Biochemist: The target is frataxin from Hexamita inflata: MNSHVCKCEPFTAIADKCLEEVTKYIDKKLPDAETKESHGVFAFKTDAGEFVLNRQVPEKQMWLSSPVSGPSHFDYVQNRFYEKNKKIGLSELLEKEIDQILKQ

The starting binder is a nanobody, numbered sequentially: DVQLVESGGGLVQPGGSLRLSCAASESISNIILLAWYRQGPGEQRELVAVITDEGSTNYADSVKGRFTISRDNAKNMVYLLMSNLRPEDTAVYYCNRESRDPWGQGTQVTVSS

Folding the sequences together gives this model.
Amino acid sequence: MNSHVCKCEPFTAIADKCLEEVTKYIDKKLPDAETKESHGVFAFKTDAGEFVLNRQVPEKQMWLSSPVSGPSHFDYVQNRFYEKNKKIGLSELLEKEIDQILKQ
Amino acid sequence: DVQLVESGGGLVQPGGSLRLSCAASESISNIILLAWYRQGPGEQRELVAVITDEGSTNYADSVKGRFTISRDNAKNMVYLLMSNLRPEDTAVYYCNRESRDPWGQGTQVTVSS
């Protein structure tokens, strides 16, 4: 029986996939940016400052420290990471802020 | 492996303050993210604050405005200044990097009148 039958993923796997996807996005969008990677953490530098994305496995969240919008906490709901207070998804926030930085 | 040792806990009354300390066995200058966690009786361990290598901070909603995380790379120390403490802040507090094993023994904070 193959792994395709798994009914749920541990949050660690979901979070690490999110980190991988963000890493690939930043590598494509900002190929010259300095990046840093550690266990469960991805950081990249822009003209606006350093972004740091970390997983928070105990709380089942992704946390972003953005030089543009400050700190955000994203809950995993409906197969995506969403910040309820700012009413924005993780991908949406990153795309918006990176686009803003690139237009400067 | 960096070892992190927590201290500074104790018994305080509601509204009181405490400063927790976390001593690292090696340089923390290259550690992207350092954090304080807490675990109350019968509860899961939860993140309360993080600080990045460049000094940016992020806090759980339950402690925002009351707790301040800081790091002193020269002294290999991480701190948590806790103000306006409430009974629900009662927990064992842990310092850690990127939520990795091993965890320290923690330091007990008890807020009770």

Structural biologist: Every structure and binding outcome here is a computed prediction, not an assay measurement.

Biochemist: What does Asn58Arg/Arg97Asn do to binding?

Structural biologist: Predicted binding becomes much weaker. In CDR2, Asn58 lies against frataxin's Trp63 and Pro71 and hydrogen-bonds to His73 and the Leu64 backbone; Arg97 in CDR3 has no stable contact. The variant cannot be placed reliably, and either mutation could be responsible.

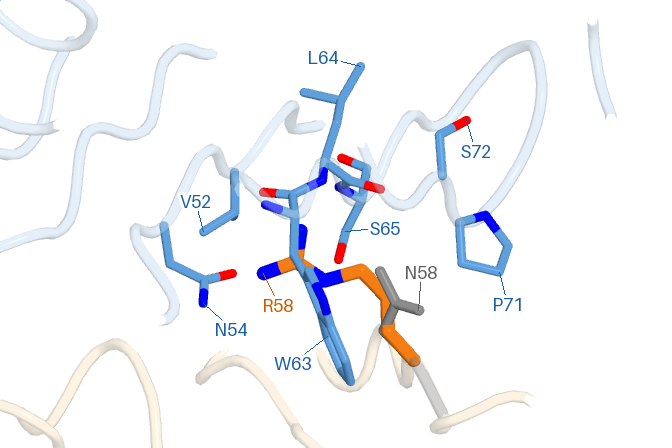
Asn58Arg overlaid on the incumbent's pose near frataxin's Trp63 and Pro71, with the old side chain gray, the new orange and target residues blue. These views use one predicted model apiece and draw its polar contacts as dashes; only those that persist from model to model count as bonds in the text.

Biochemist: Verdict on Asp53Val?

Structural biologist: Highly detrimental, the prediction says. This CDR2 aspartate forms a salt bridge with frataxin's Lys36, despite sitting near its Glu50. Valine cannot pair with lysine, which may explain why no convincing complex emerges.

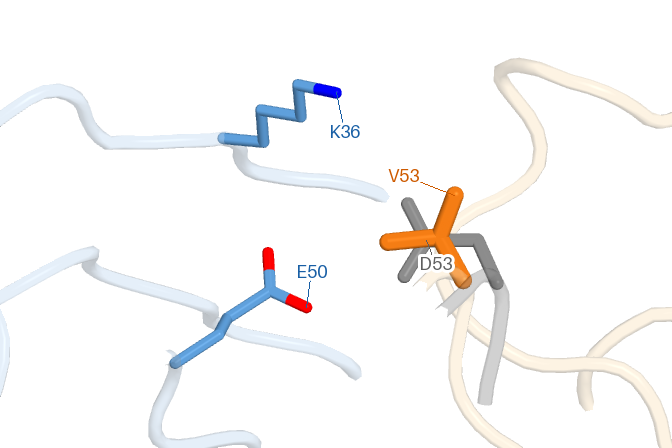
Asp53Val with frataxin's Lys36 and Glu50.

Biochemist: Would Asn58Arg alone hurt binding?

Structural biologist: Yes, it's predicted to hurt badly, even with Arg97 intact. The pose becomes uncertain; a long, charged arginine probably cannot reproduce asparagine's short-range hydrogen bonds.

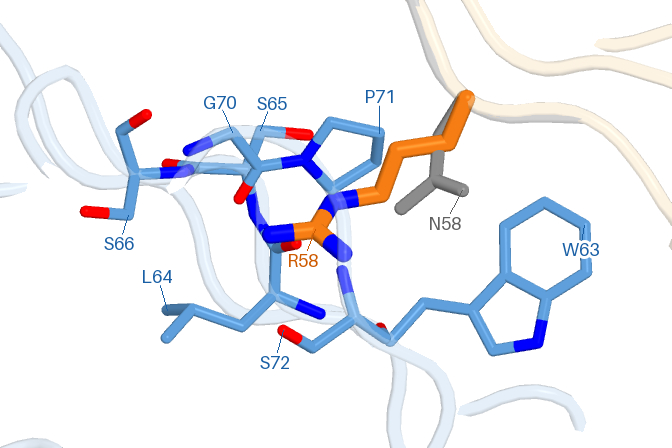
Asn58Arg overlaid on the incumbent's pose near frataxin's Trp63, Leu64 and Pro71.

Biochemist: Which way would Asn58Ile/Ser99Ile move binding?

Structural biologist: Sharply downward in the model, with no dependable pose. Isoleucine lacks Asn58's hydrogen-bonding amide, while Ser99 in CDR3 has no consistent contact to lose. Their effects can't be separated.

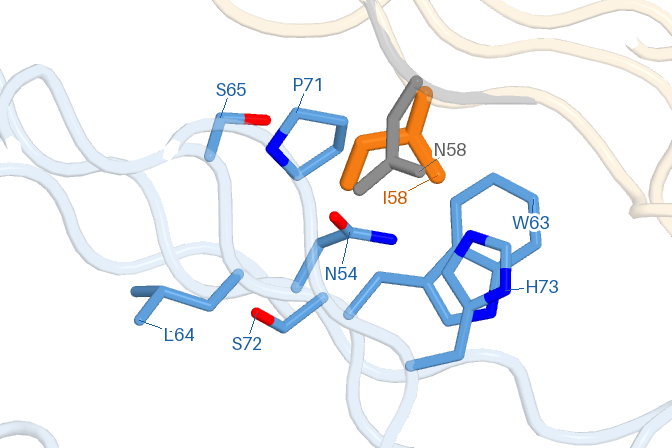
Asn58Ile overlaid on the incumbent's pose near frataxin's Trp63, Leu64 and His73.

Biochemist: Might Glu54Lys bind more poorly?

Structural biologist: Yes, poorer binding is expected. Glu54 in CDR2 pairs with frataxin's Lys45 and rests against its Glu50. Lysine keeps the Glu50 contact but brings positive charge near the target's Lys36 and Lys45, presumably causing repulsion.

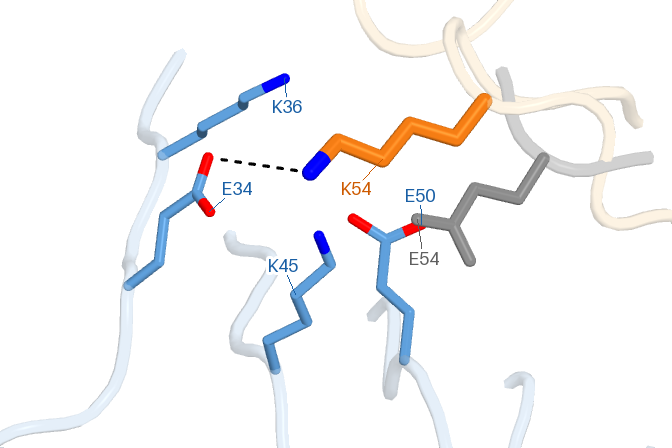
Glu54Lys with frataxin's Lys36, Lys45 and Glu50.

Biochemist: What consequence does Asp53Ser have?

Structural biologist: Computed binding weakens, and the placement is unsure. Serine is polar but uncharged, so it probably cannot replace the salt bridge to frataxin's Lys36.

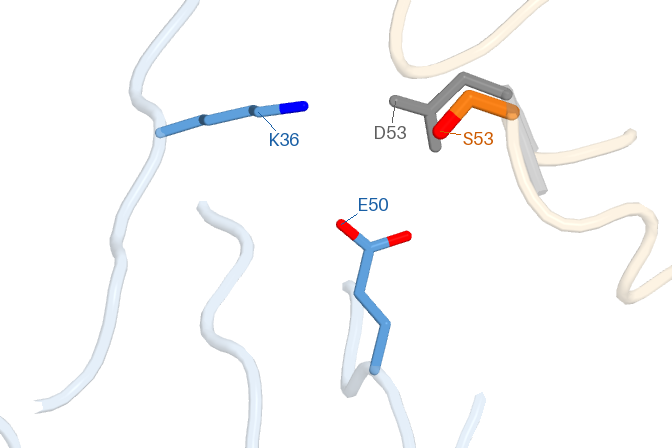
Asp53Ser with frataxin's Lys36 and Glu50.

Biochemist: Your verdict on Ser56Lys?

Structural biologist: Detrimental, as modelled. Ser56 in CDR2 only grazes frataxin's Ser65, and the lysine variant has no trustworthy pose. So faint a contact doesn't explain the loss.

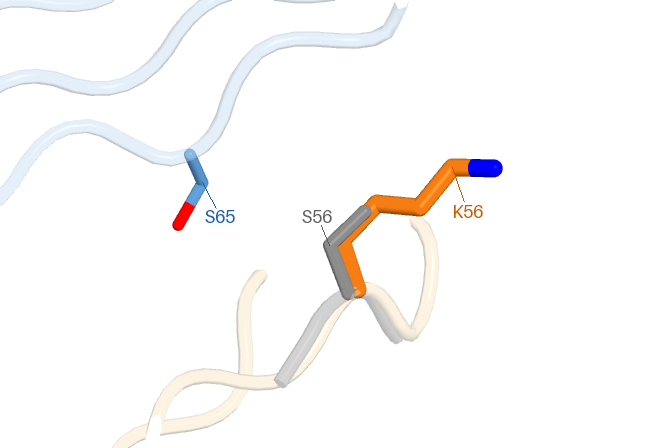
Ser56Lys with frataxin's Ser65.

Biochemist: Would Glu98Tyr hurt?

Structural biologist: Yes, severely, by prediction. Glu98 in CDR3 hydrogen-bonds to frataxin's Ser38 and leans on its Val41. The variant finds no clear pose; perhaps the ring is too bulky there.

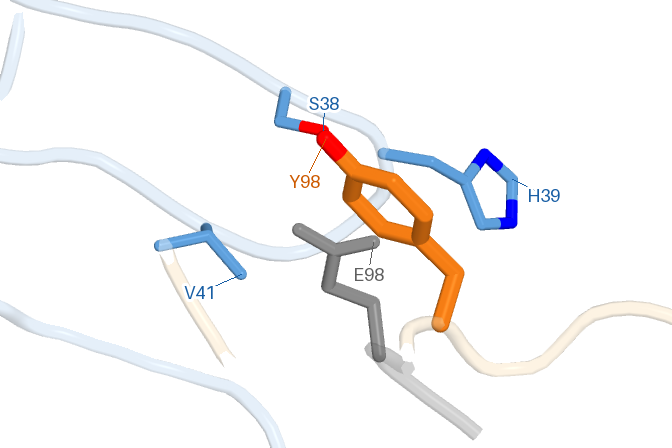
Glu98Tyr overlaid on the incumbent's pose near frataxin's Ser38, His39 and Val41.

Biochemist: Where would Ile32Ser/Asp53Gly take binding?

Structural biologist: Far downward, the model suggests, leaving the complex ill-defined. Ile32 in CDR1 nestles against frataxin's Lys36 and Val41, and Asp53 pairs with that same lysine. Both mutations strip away contacting groups, so either could be to blame.

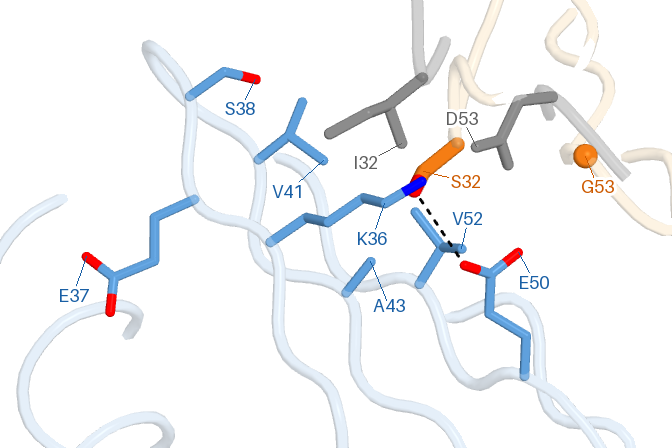
Ile32Ser/Asp53Gly with frataxin's Lys36, Val41 and Glu50.

Biochemist: Might Ser99Asp bind more poorly?

Structural biologist: No, it should bind better. Where serine has no lasting contact, aspartate brushes frataxin's His39 and Arg55. Attraction to the arginine is plausible, though no salt bridge appears. This variant replaces the starting design as the incumbent.

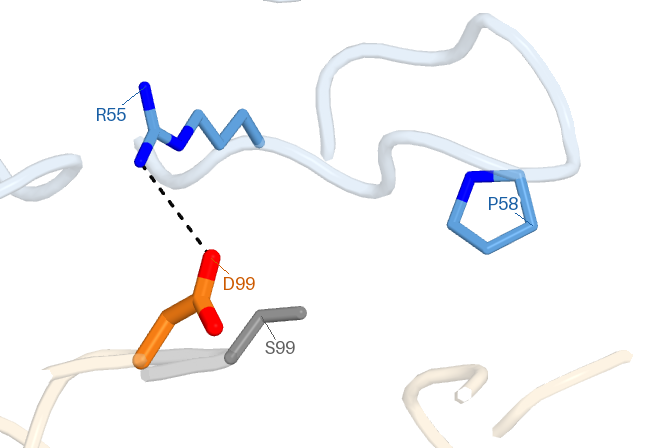
Ser99Asp with frataxin's Arg55 and Pro58.

Biochemist: What does Thr52Lys/Asn58Trp do?

Structural biologist: Binding is predicted to become far weaker, with no credible pose. Thr52 in CDR2 sits against frataxin's Val52, and Asn58 against its Trp63. Both replacements are much larger and could crowd these strands, but neither is isolated.

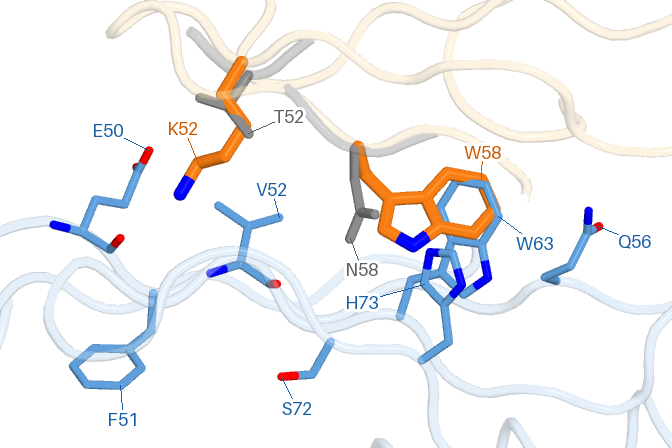
Thr52Lys/Asn58Trp overlaid on the incumbent's pose near frataxin's Val52, Trp63 and His73.

Biochemist: And the verdict on Asp53Glu/Ser56Met?

Structural biologist: Beneficial, by prediction. Glu53 keeps the salt bridge to frataxin's Lys36 and adds packing against its Glu50. Met56 stretches along the target's Ser65, Ser66 and Pro67, where serine hardly reaches. The binder's Ile32 also gains contact with frataxin's Val52, and Glu54 a hydrogen bond to the Glu50 backbone. Longer side chains seem to fill the interface better, though neither earns sole credit. Both join Asp99 in the new incumbent.

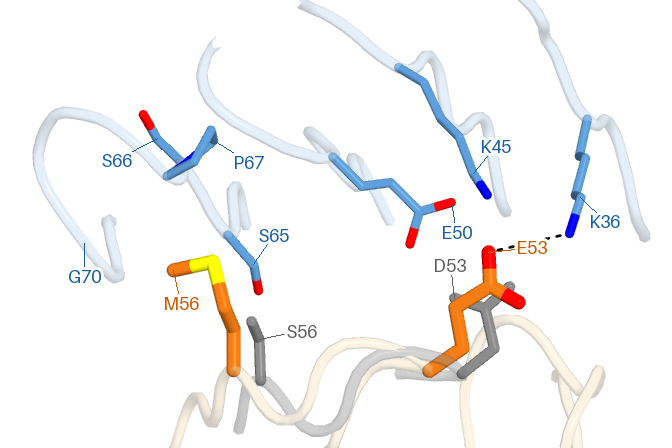
Asp53Glu/Ser56Met with frataxin's Lys36, Glu50, Ser65, Ser66 and Pro67.

Biochemist: Would Glu54Asp hurt?

Structural biologist: No, likely no real effect on predicted binding. The shorter acid loses the packing and backbone hydrogen bond with frataxin's Glu50, yet stays near its charge. Given the lysine result, charge may matter more than reach here. The incumbent keeps Glu54.

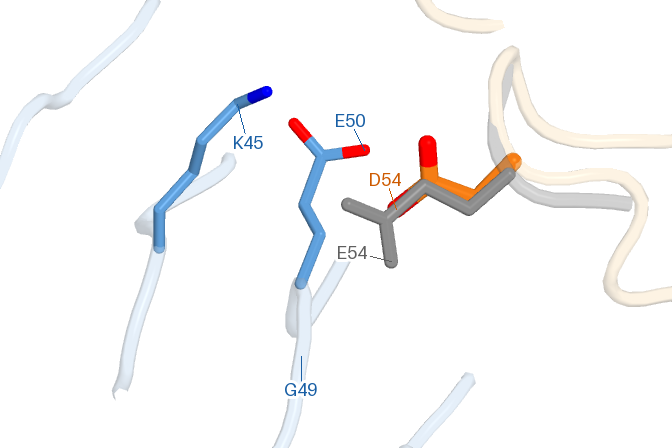
Glu54Asp with frataxin's Lys45, Gly49 and Glu50.

Biochemist: In what direction would Glu53Asn move binding?

Structural biologist: Steeply downward in the prediction. Asparagine holds no stable contact, giving up frataxin's Lys36 and Glu50. As with valine and serine, the missing negative charge is the likely cause.

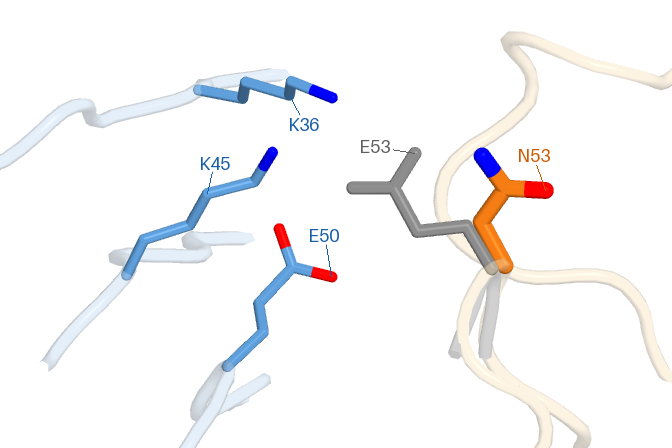
Glu53Asn with frataxin's Lys36, Lys45 and Glu50.

Biochemist: Might Thr52Ser bind more poorly?

Structural biologist: Yes, much poorer binding is expected. Serine hydrogen-bonds to frataxin's Glu50 instead of resting on its Val52. Other contacts shift: the binder's Ile32 trades the target's Val52 for Glu37, and Glu46 and Glu53 lose packing against frataxin's Pro58 and Glu50, respectively. Threonine's methyl group apparently helps seat the binder.

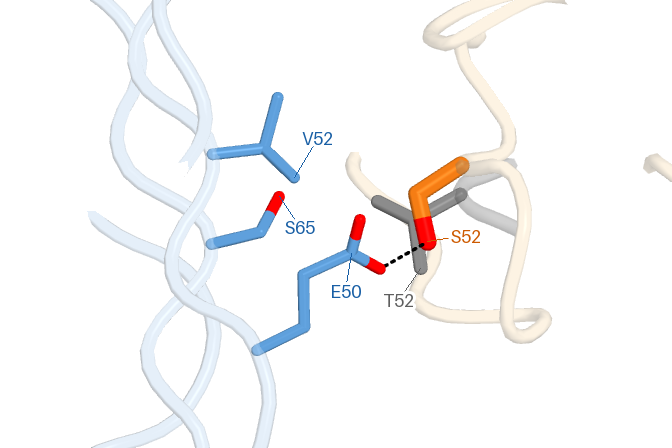
Thr52Ser with frataxin's Glu50, Val52 and Ser65.

Biochemist: What follows from Asn58Val/Glu98Asp?

Structural biologist: Predicted binding is about unchanged, but the pose is different. Val58 now meets frataxin's Lys36, Ala43 and Val52. Asp98 leaves the target's Ser38 and Val41 for a salt bridge with Arg55 and a backbone hydrogen bond with Val57. That doesn't show either mutation suits the original pose, and the incumbent stays.

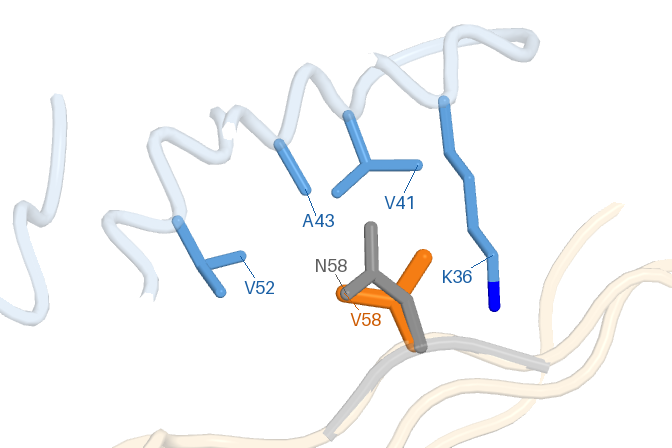
Asn58Val near frataxin's Lys36, Val41, Ala43 and Val52, with the old binder overlaid on the new pose.

Biochemist: Verdict on Asn58Tyr?

Structural biologist: Strongly detrimental in the model, which cannot settle on a pose. The ring probably can't fit beside frataxin's Trp63 and Pro71 while preserving asparagine's hydrogen bonds.

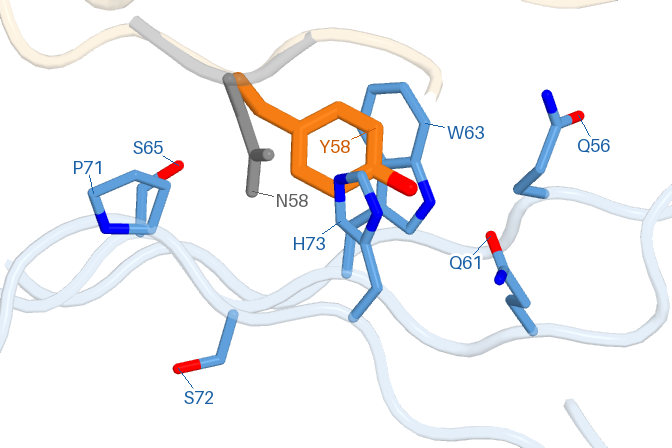
Asn58Tyr overlaid on the incumbent's pose near frataxin's Trp63, Pro71 and His73.

Biochemist: Would Thr57Tyr/Asn58His hurt?

Structural biologist: Yes, it's predicted to hurt greatly, and the placement is unreliable. Thr57 in CDR2 just skims frataxin's Pro71. Histidine can hydrogen-bond, but with different geometry from Asn58; either new ring might be at fault.

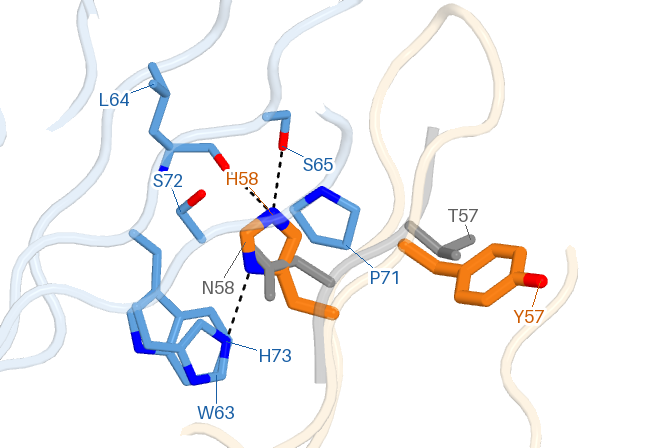
Thr57Tyr/Asn58His with frataxin's Trp63, Pro71 and His73.

Biochemist: Which way would Arg100Pro move binding?

Structural biologist: Upward, the model predicts. Arg100 in CDR3 scarcely meets frataxin's Ser38, and proline has no persistent contact, but the binder's Glu53 gains a salt bridge to the target's Lys45. Proline may stiffen CDR3; its own contacts don't explain the gain. This becomes the incumbent.

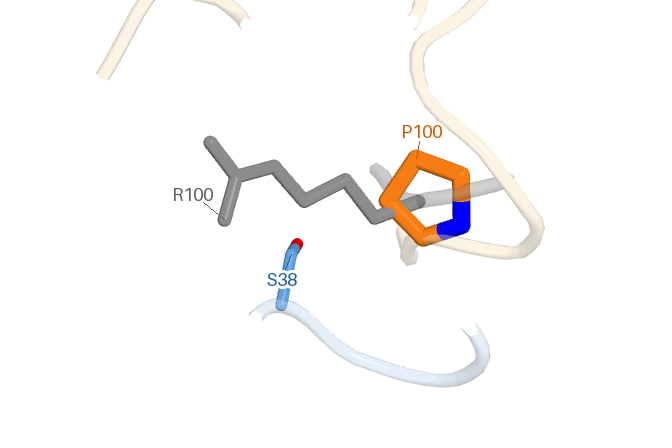
Arg100Pro with frataxin's Ser38.

Biochemist: Which design is best overall?

Structural biologist: Asp53Glu/Ser56Met/Ser99Asp/Arg100Pro, with a confidently modelled interface and far better predicted binding than the start: DVQLVESGGGLVQPGGSLRLSCAASESISNIILLAWYRQGPGEQRELVAVITEEGMTNYADSVKGRFTISRDNAKNMVYLLMSNLRPEDTAVYYCNREDPDPWGQGTQVTVSS

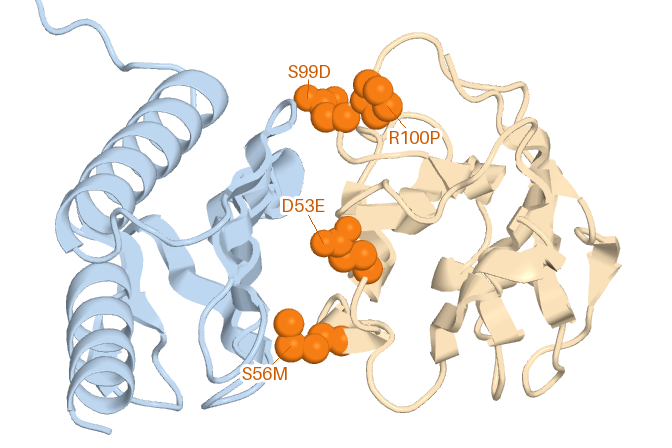
The final complex, with frataxin pale blue, the binder pale orange and side chains differing from the start as orange spheres.

Biochemist: So what does this target want from a binder?

Structural biologist: The predictions favor a close fit across its strands, led by CDR2. Position 53 needs an acid, with glutamate reaching frataxin's Lys36 and Lys45 in the best design, and 54 accepts either acid. Thr52 suits the target's Val52. In this pose, Asn58 is favored for hydrogen bonding to frataxin's Leu64 and His73 while packing against its Trp63 and Pro71. Met56, introduced together with Glu53, covers the target's Ser65 to Pro67.

Around these, the binder's Ile32 and Leu33 cover frataxin's Val41, and its Leu47, Val50 and Ala60 surround Trp63, though none is varied alone. In CDR3, the predictions favor keeping Glu98 against the target's Val41, with aspartate at 99 and proline at 100. They argue against neutral residues at 53, lysine at 54 or 56, serine at 52, bulky side chains at 58 and tyrosine at 98.